Scientist: The target is Ribbon-helix-helix protein CopG domain-containing protein.

Target sequence: MTSDARFVIISGQESLSDLHEMLLDVDRHLKLSRFALVTLLRRYLEDHISAEGVVDLMEALEMNERVNVDTPRDVGINDVLFELANPEINGDLTKAKALSLIKTLSSKGDGG

Starting nanobody, numbered sequentially along the chain: QVQLVESGGGLVQAGGSLRLSCAASGRTFSLYTMAWFRQAPGKEREFVAAVRLSGRTYYADSVKGRFTISRDNAKNTVFLQMNSLKPEDTAVYYCAALQAFGSGLTEEEAAYWGQGTQVTVSS

This is the structural model for those sequences.
């Protein structure tokens, strides 16, 4: 648990090069939200990031101890990370899957 | 900044084996797809093998079953085990770090290159 004001919010709109540099920065703590995931999936739908690129990025986010997924109440973020980082288990990313995940992440139950 | 240094090349008879190593310095190894390319005299550089962040490996059809790529993130090293070598495998072998989160396994995706190590397979 941390109240560290040094968290940097991953918006999902960063260039792939900037995202890479953020993940390499050992002094930086990062926060990942549902909005950022939706944004990254939209970029995949727009052919700005390949399926393979999404897999690598999700793996990098999942493995990095300095990346904080917001709250325990938002278990959907962790499920989406697992789904996307493990195509050998969960099937390849497709545009249909991306649309389904965006819908789920955007319509999160209650209070959306 | 990344520096990649290949080693392990040399002269070997057909049917023999060599193990190439690529040592990375700087802070690049853990978040790149690492790959080997090769260039024979008078030919274009071609893809040989890659290992992505996930550990998933890819091979050119010409080397499948004979070559094995692996990585050791703790040592910042990638390896290419080359078995059952043929004269057609004679080339300069290059280690490359491919652009993070990129879509392909082409030399256009390479952000950093090593200097190359010569492999010569005699009949």
């Amino acid at each position: 648990m941390t109240s560290d004001a040094r968290f940097v919010i991953i918006s999902g709109q960063e260039s792939l090069s900037d995202l890479h540099e953020m993940l390499l920065d050992v002094d930086r703590h990062l926060k990942l939200s549902r909005f950022a995931l939706v944004t990254l999936l939209r970029r995949y739908l727009e052919d700005h990031i390949s399926a393979e690129g999404v897999v690598d990025l999700m793996e990098a986010l999942e493995m990095n101890e300095r990346v904080n997924v917001d709250t325990p109440r938002d278990v959907g973020i962790n499920d989406v990370l697992f789904e996307l980082a493990n195509p050998e288990i969960n099937g390849d990313l497709t545009k249909a899957k991306a649309l389904s995940l965006i819908k789920t992440l955007s319509s999160k139950g209650d209070g959306g | 900044q990344v520096q990649l240094v290949e080693s392990g090349g040399g002269l070997v008879q057909a049917g023999g084996s060599l193990r190439l190593s690529c040592a990375a310095s700087g802070r690049t190894f853990s978040l790149y797809t690492m790959a080997w390319f090769r260039q024979a005299p008078g030919k274009e550089r071609e893809f040989v093998a890659a290992v992505r962040l996930s550990g998933r490996t890819y091979y050119a059809d010409s080397v499948k079953g004979r070559f094995t790529i692996s990585r050791d993130n703790a040592k910042n090293t990638v390896f290419l085990q080359m078995n059952s070598l043929k004269p057609e495998d004679t080339a300069v072998y290059y280690c490359a770090a491919l652009q993070a989160f990129g879509s392909g396994l082409t030399e256009e995706e390479a952000a950093y290159w090593g200097q190359g190590t010569q492999v010569t397979v005699s009949s």

Colleague: Every structure and binding effect we discuss is a computed prediction, not a measurement.

Scientist: What does Phe101→Tyr do in the binder's CDR3?

Colleague: Predicted affinity decreases. Phe101 lies against the target's Leu16, His20, Leu23, Asp56, Leu57 and Ala60, a largely nonpolar patch between helices. The tyrosine design has no reliable placement, perhaps because its hydroxyl is hard to accommodate there. The starting nanobody remains the working design.

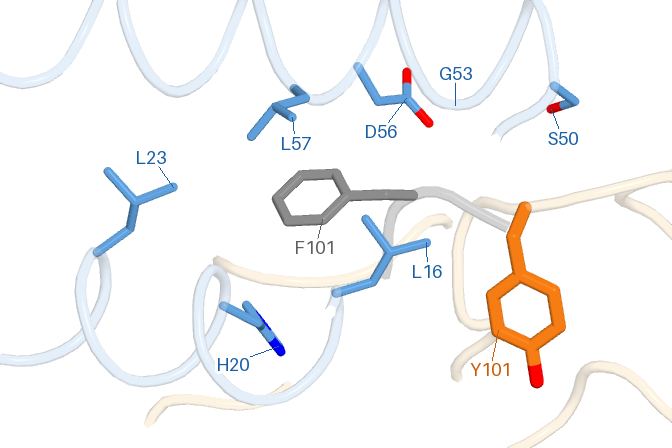
Phe101→Tyr is overlaid on the earlier pose near target Leu16, His20, Leu23 and Leu57, with the old side chain gray, the new one orange and target residues blue. Here and below, any dashes link polar atoms that lie close in one sampled model; a bond that most other predictions lack is treated as absent in the text.

Scientist: And Leu31→Ile, in CDR1?

Colleague: Predicted binding is essentially unchanged. Leucine touches the target's Leu23 and Leu24. Isoleucine keeps Leu24, trades Leu23 for His20 and makes a backbone hydrogen bond to that histidine, while binder Gly102 gains one to target Asp56. The changes seem to balance, and Leu31 stays.

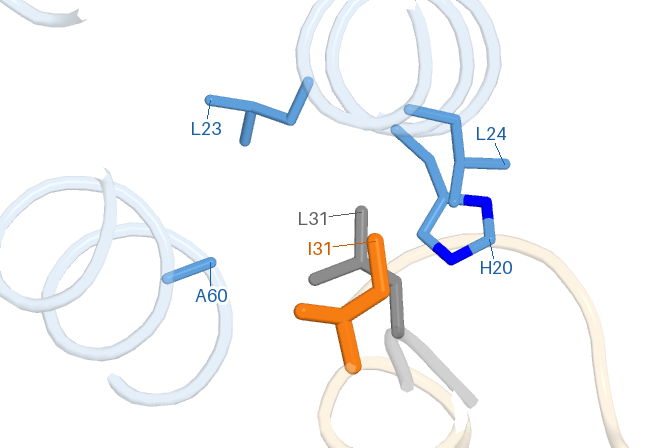
Leu31→Ile is shown with target His20, Leu23, Leu24 and Ala60.

Scientist: What about Leu31→Val?

Colleague: That is predicted to weaken binding, and the model cannot place the binder with confidence. Valine is a carbon shorter than leucine or isoleucine, so it may not reach the target's Leu23 and Leu24 well enough.

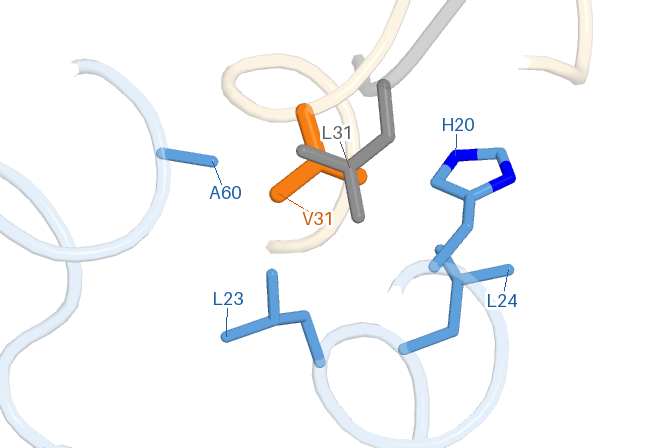
Leu31→Val is shown with target His20, Leu23, Leu24 and Ala60.

Scientist: How does its CDR1 neighbor respond to Tyr32→Trp?

Colleague: The modelled interface improves. Tyrosine contacts the target's His20, whereas tryptophan spans both His20 and Leu24, its larger ring system plausibly covering more nonpolar surface. Binder Arg27 also gains a salt bridge to target Glu21, and binder Arg52 settles against target Asp56. Trp32 enters the working design.

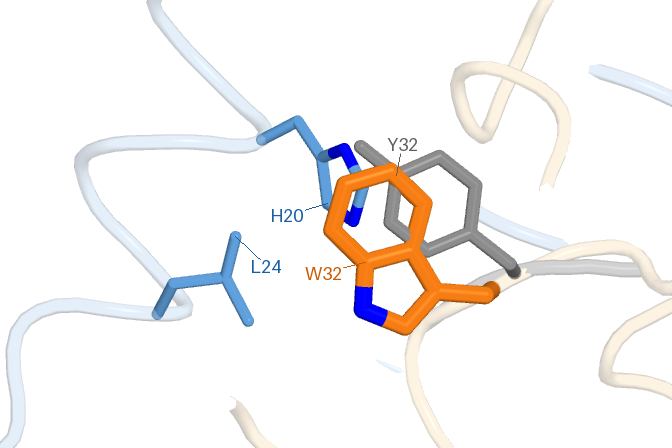
Tyr32→Trp is shown with target His20 and Leu24.

Scientist: What happens with Tyr58→Leu in CDR2?

Colleague: It comes out behind in the prediction. Tyrosine only grazes the target's Glu52, and leucine finds no consistent contact. Elsewhere, binder Leu31 loses target Ala60, and binder Leu53 loses target Asp56. The tyrosine's own contact explains little, though it might support the surrounding loop. It stays.

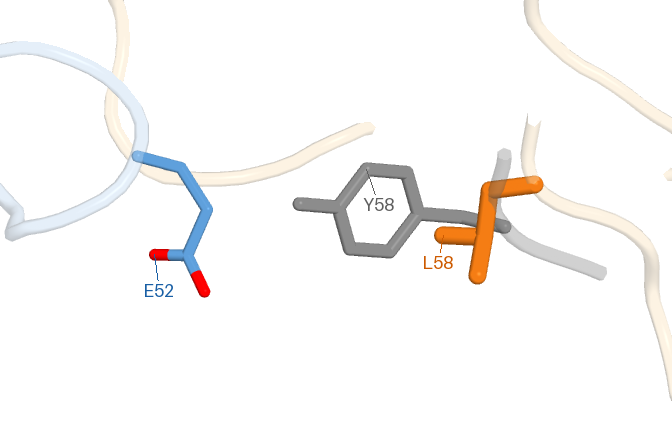
Tyr58→Leu is shown with target Glu52.

Scientist: And Gly102→Glu, in CDR3?

Colleague: Predicted affinity increases. Glycine merely brushes the target's Leu16, Ser50 and Gly53. Glutamate rests against Leu16, and binder Ala100 gains a backbone hydrogen bond to target His20. No salt bridge appears, so the benefit may come from the side chain's nonpolar stem or a less flexible loop. The working design now carries Trp32 and Glu102.

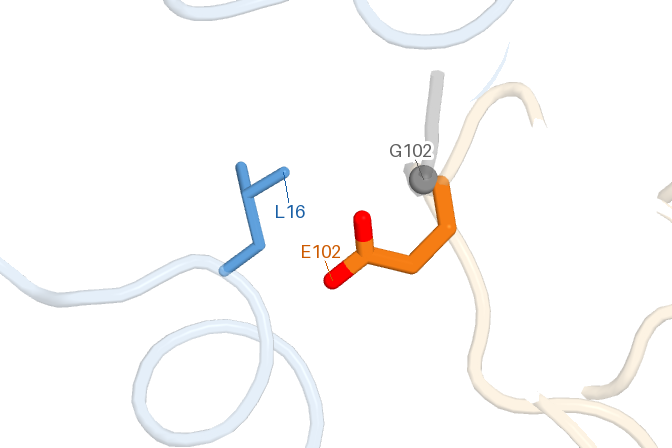
Gly102→Glu is shown with target Leu16.

Scientist: How does Ala100→Thr fare in the same loop?

Colleague: The modelled interface deteriorates. Alanine both touches the target's His20 and hydrogen-bonds to it through the backbone; threonine keeps only the touch. Binder Gln99 also loses its hydrogen bond to His20, and binder Ser54 its backbone bond to target Asp56. A branched side chain may shift the loop, so alanine stays.

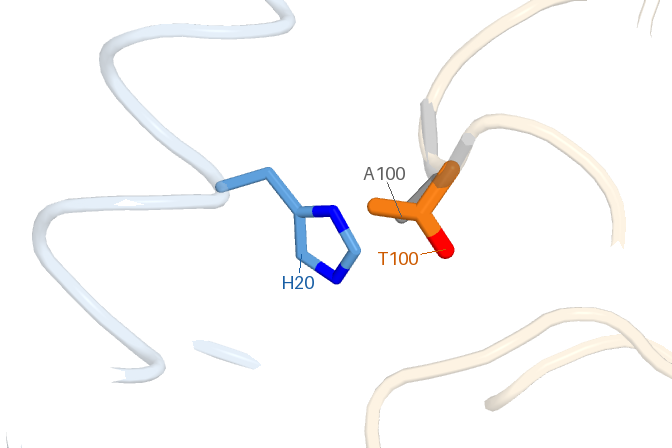
Ala100→Thr is shown with target His20.

Scientist: What does Phe101→Tyr do with Trp32 and Glu102 present?

Colleague: It is predicted to impair binding severely. Phenylalanine now reaches the target's Leu19 as well as its earlier partners, while the tyrosine design again has no dependable pose. Burying a hydroxyl among leucines is probably costly.

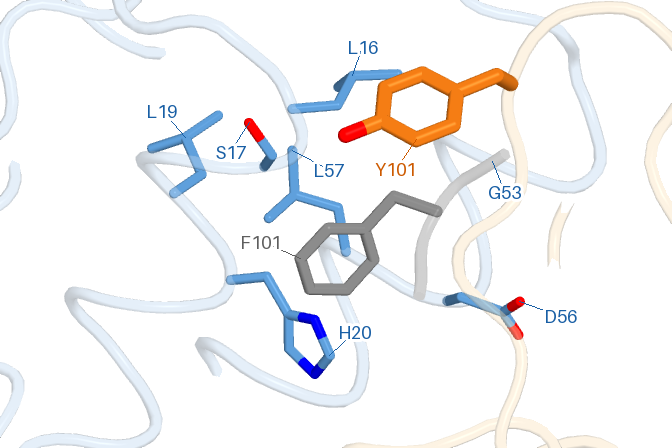
Phe101→Tyr is overlaid on the earlier pose near target Leu16, Leu19, His20 and Leu57.

Scientist: And Phe101→Leu?

Colleague: Predicted affinity decreases sharply, and the binder's position becomes uncertain. Being nonpolar is evidently insufficient. The patch around the target's Leu16, Leu19, Leu23 and Leu57 seems to need the size and flat shape of phenylalanine.

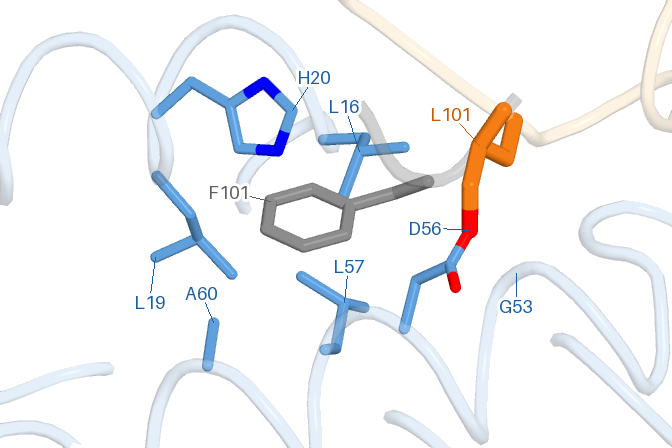
Phe101→Leu is shown with target Leu16, Leu19, His20, Leu57 and Ala60.

Scientist: In CDR2, what does Leu53→Ser do?

Colleague: That design comes out far behind in the prediction. Leucine leans on the target's Asp56, and with serine no trustworthy arrangement emerges. Even beside an acidic residue, this position seems to need nonpolar bulk that a small polar side chain cannot supply.

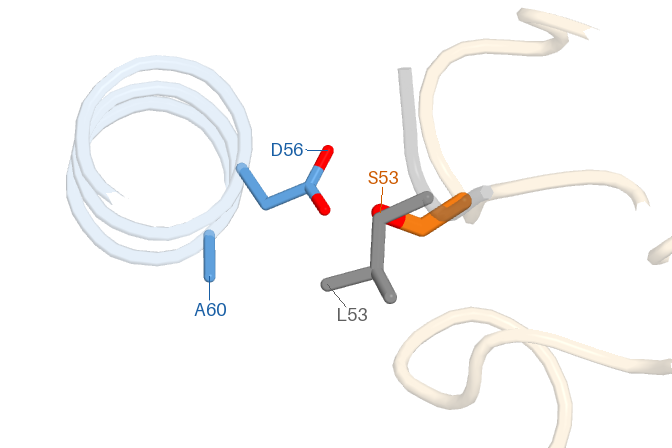
Leu53→Ser is overlaid on the earlier pose near target Asp56 and Ala60.

Scientist: What about Leu31→Phe?

Colleague: The modelled interface deteriorates markedly. Phenylalanine keeps leucine's current contacts with the target's Leu23, Leu24 and Ala60, and its backbone bond to His20, while adding Met63 and Asn64. However, binder Gln99 and Ala100 lose their hydrogen bonds to His20. The ring may displace CDR3, so touching more of the target need not help. Leu31 stays.

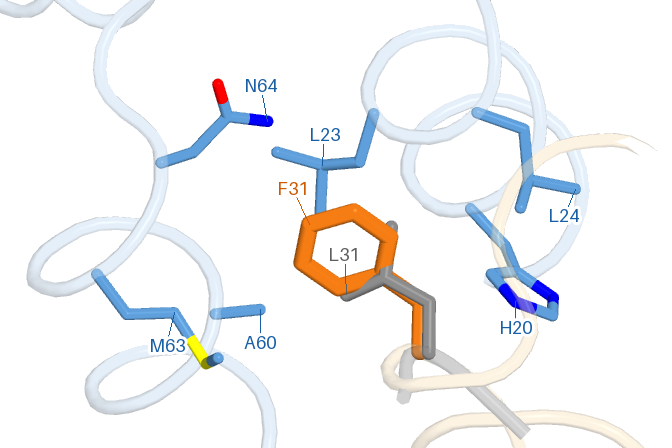
Leu31→Phe is shown with target His20, Leu23, Leu24, Ala60, Met63 and Asn64.

Scientist: And Leu53→Ile?

Colleague: This substitution is predicted to strengthen binding. Isoleucine keeps leucine's contact with the target's Asp56 and adds Glu59, and binder Ser54 gains a side-chain hydrogen bond to Asp56. Branching nearer the backbone may seat the same nonpolar bulk better against this helix. Ile53 joins Trp32 and Glu102 in the working design.

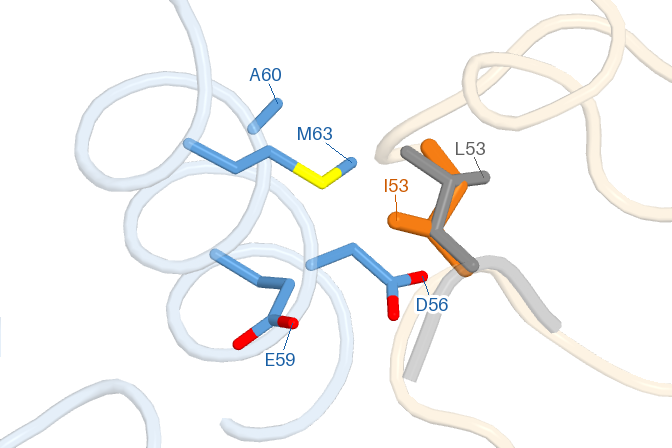
Leu53→Ile is shown with target Asp56, Glu59, Ala60 and Met63.

Scientist: What does Phe101→Ala do to that design?

Colleague: Predicted affinity decreases steeply, with no convincing bound pose. A methyl group cannot span the surface from the target's Leu16 to Ala60 as the ring does. Together with tyrosine and leucine, this suggests that Phe101 anchors the interface.

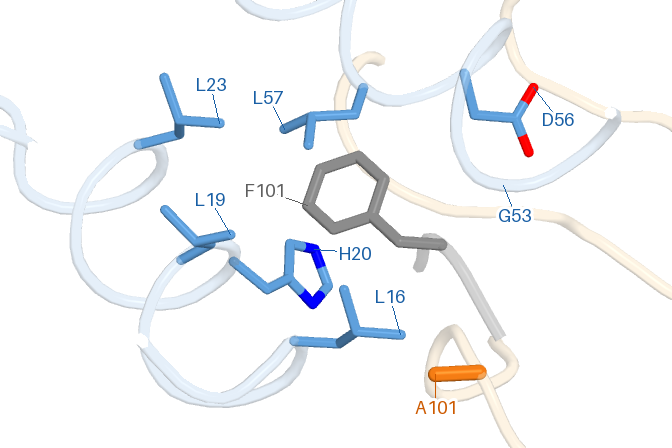
Phe101→Ala is overlaid on the earlier pose near target Leu16, Leu19, His20, Leu23 and Leu57.

Scientist: How does Ala100→Thr behave now that Ile53 is present?

Colleague: It again comes out behind in the prediction. Threonine gives up alanine's contact and backbone bond with the target's His20 and only skims Asp56. Binder Ser54 also loses its side-chain bond to Asp56. In both backgrounds, threonine appears to disturb hydrogen bonds beyond its own position.

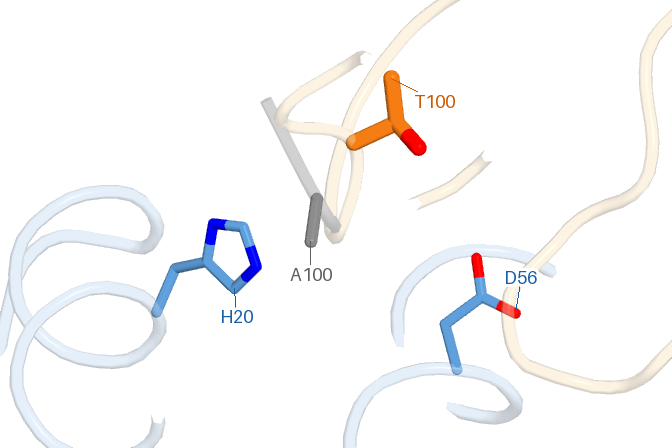
Ala100→Thr is shown with target His20 and Asp56.

Scientist: And Ala100→Tyr?

Colleague: It is predicted to weaken binding greatly. Tyrosine contacts the target's Ser17 instead of His20. Binder Thr28 gains target Leu24, and binder Glu102 bonds to the backbone of target Ser50. But binder Arg27 loses target Glu21 and Leu24, and binder Ser54 loses its side-chain bond to target Asp56. Such scattered changes suggest the binder shifts to accommodate the ring. Ala100 stays.

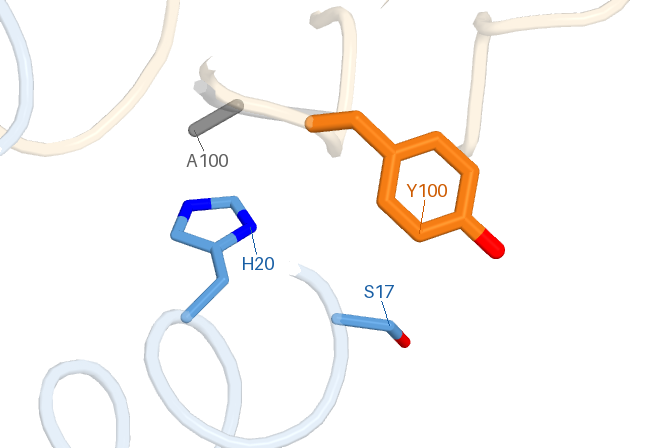
Ala100→Tyr is shown with target Ser17 and His20.

Scientist: What about Ser54→Lys, in CDR2?

Colleague: The modelled interface deteriorates badly. Serine hydrogen-bonds to the target's Asp56 through both backbone and side chain, while the lysine design has no well-defined pose. A positive charge might seem suited to this acidic helix, but lysine is probably too long to reproduce serine's close fit. Ser54 stays.

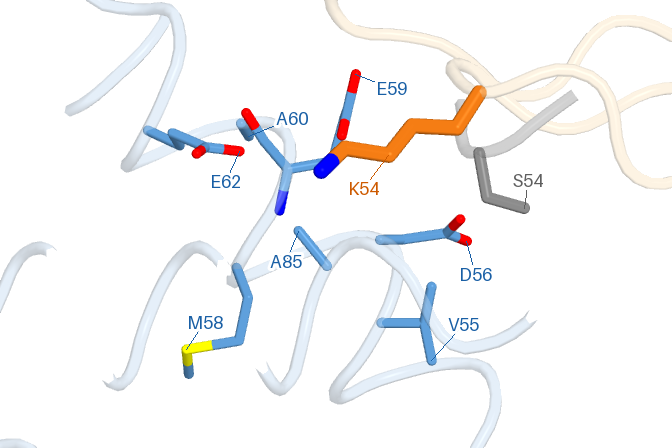
Ser54→Lys is overlaid on the earlier pose near target Val55, Asp56, Glu59 and Glu62.

Scientist: Which design is best overall?

Colleague: The one carrying Tyr32→Trp, Leu53→Ile and Gly102→Glu. It comes out far ahead of the start in the prediction, with a confidently modelled interface.

Its sequence: QVQLVESGGGLVQAGGSLRLSCAASGRTFSLWTMAWFRQAPGKEREFVAAVRISGRTYYADSVKGRFTISRDNAKNTVFLQMNSLKPEDTAVYYCAALQAFESGLTEEEAAYWGQGTQVTVSS

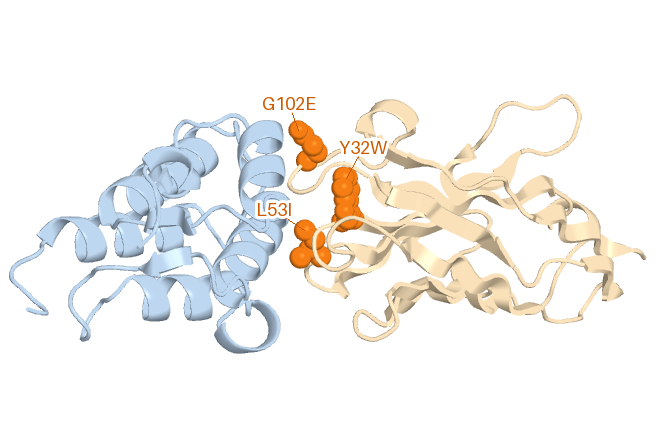
The final complex shows the target in pale blue and the binder in pale orange, with side chains that differ from the start as orange spheres.

Scientist: So what does this target want from a binder?

Colleague: The predictions favor phenylalanine at binder position 101, in the leucine-rich patch between the target's helices. Around the target's His20, Leu23 and Leu24, they favor a medium-sized aliphatic residue at binder position 31, a broad tryptophan at 32, and a small alanine at 100, which hydrogen-bonds to His20 along with binder Gln99.

At the target's Asp56, they favor binder Ile53 for nonpolar contact and Ser54 for short hydrogen bonds, beside the salt bridge from binder Arg52. Binder Arg27 pairs with target Glu21, though neither arginine is tested by substitution. Binder Glu102 does better than glycine beside target Leu16.

On the binder, the predictions argue against shrinking Phe101 or adding a hydroxyl to it, enlarging Ala100, putting valine or phenylalanine at 31, and using serine at 53, lysine at 54 or leucine at 58. Extra contacts tend not to pay when they cost hydrogen bonds to the target's His20 and Asp56.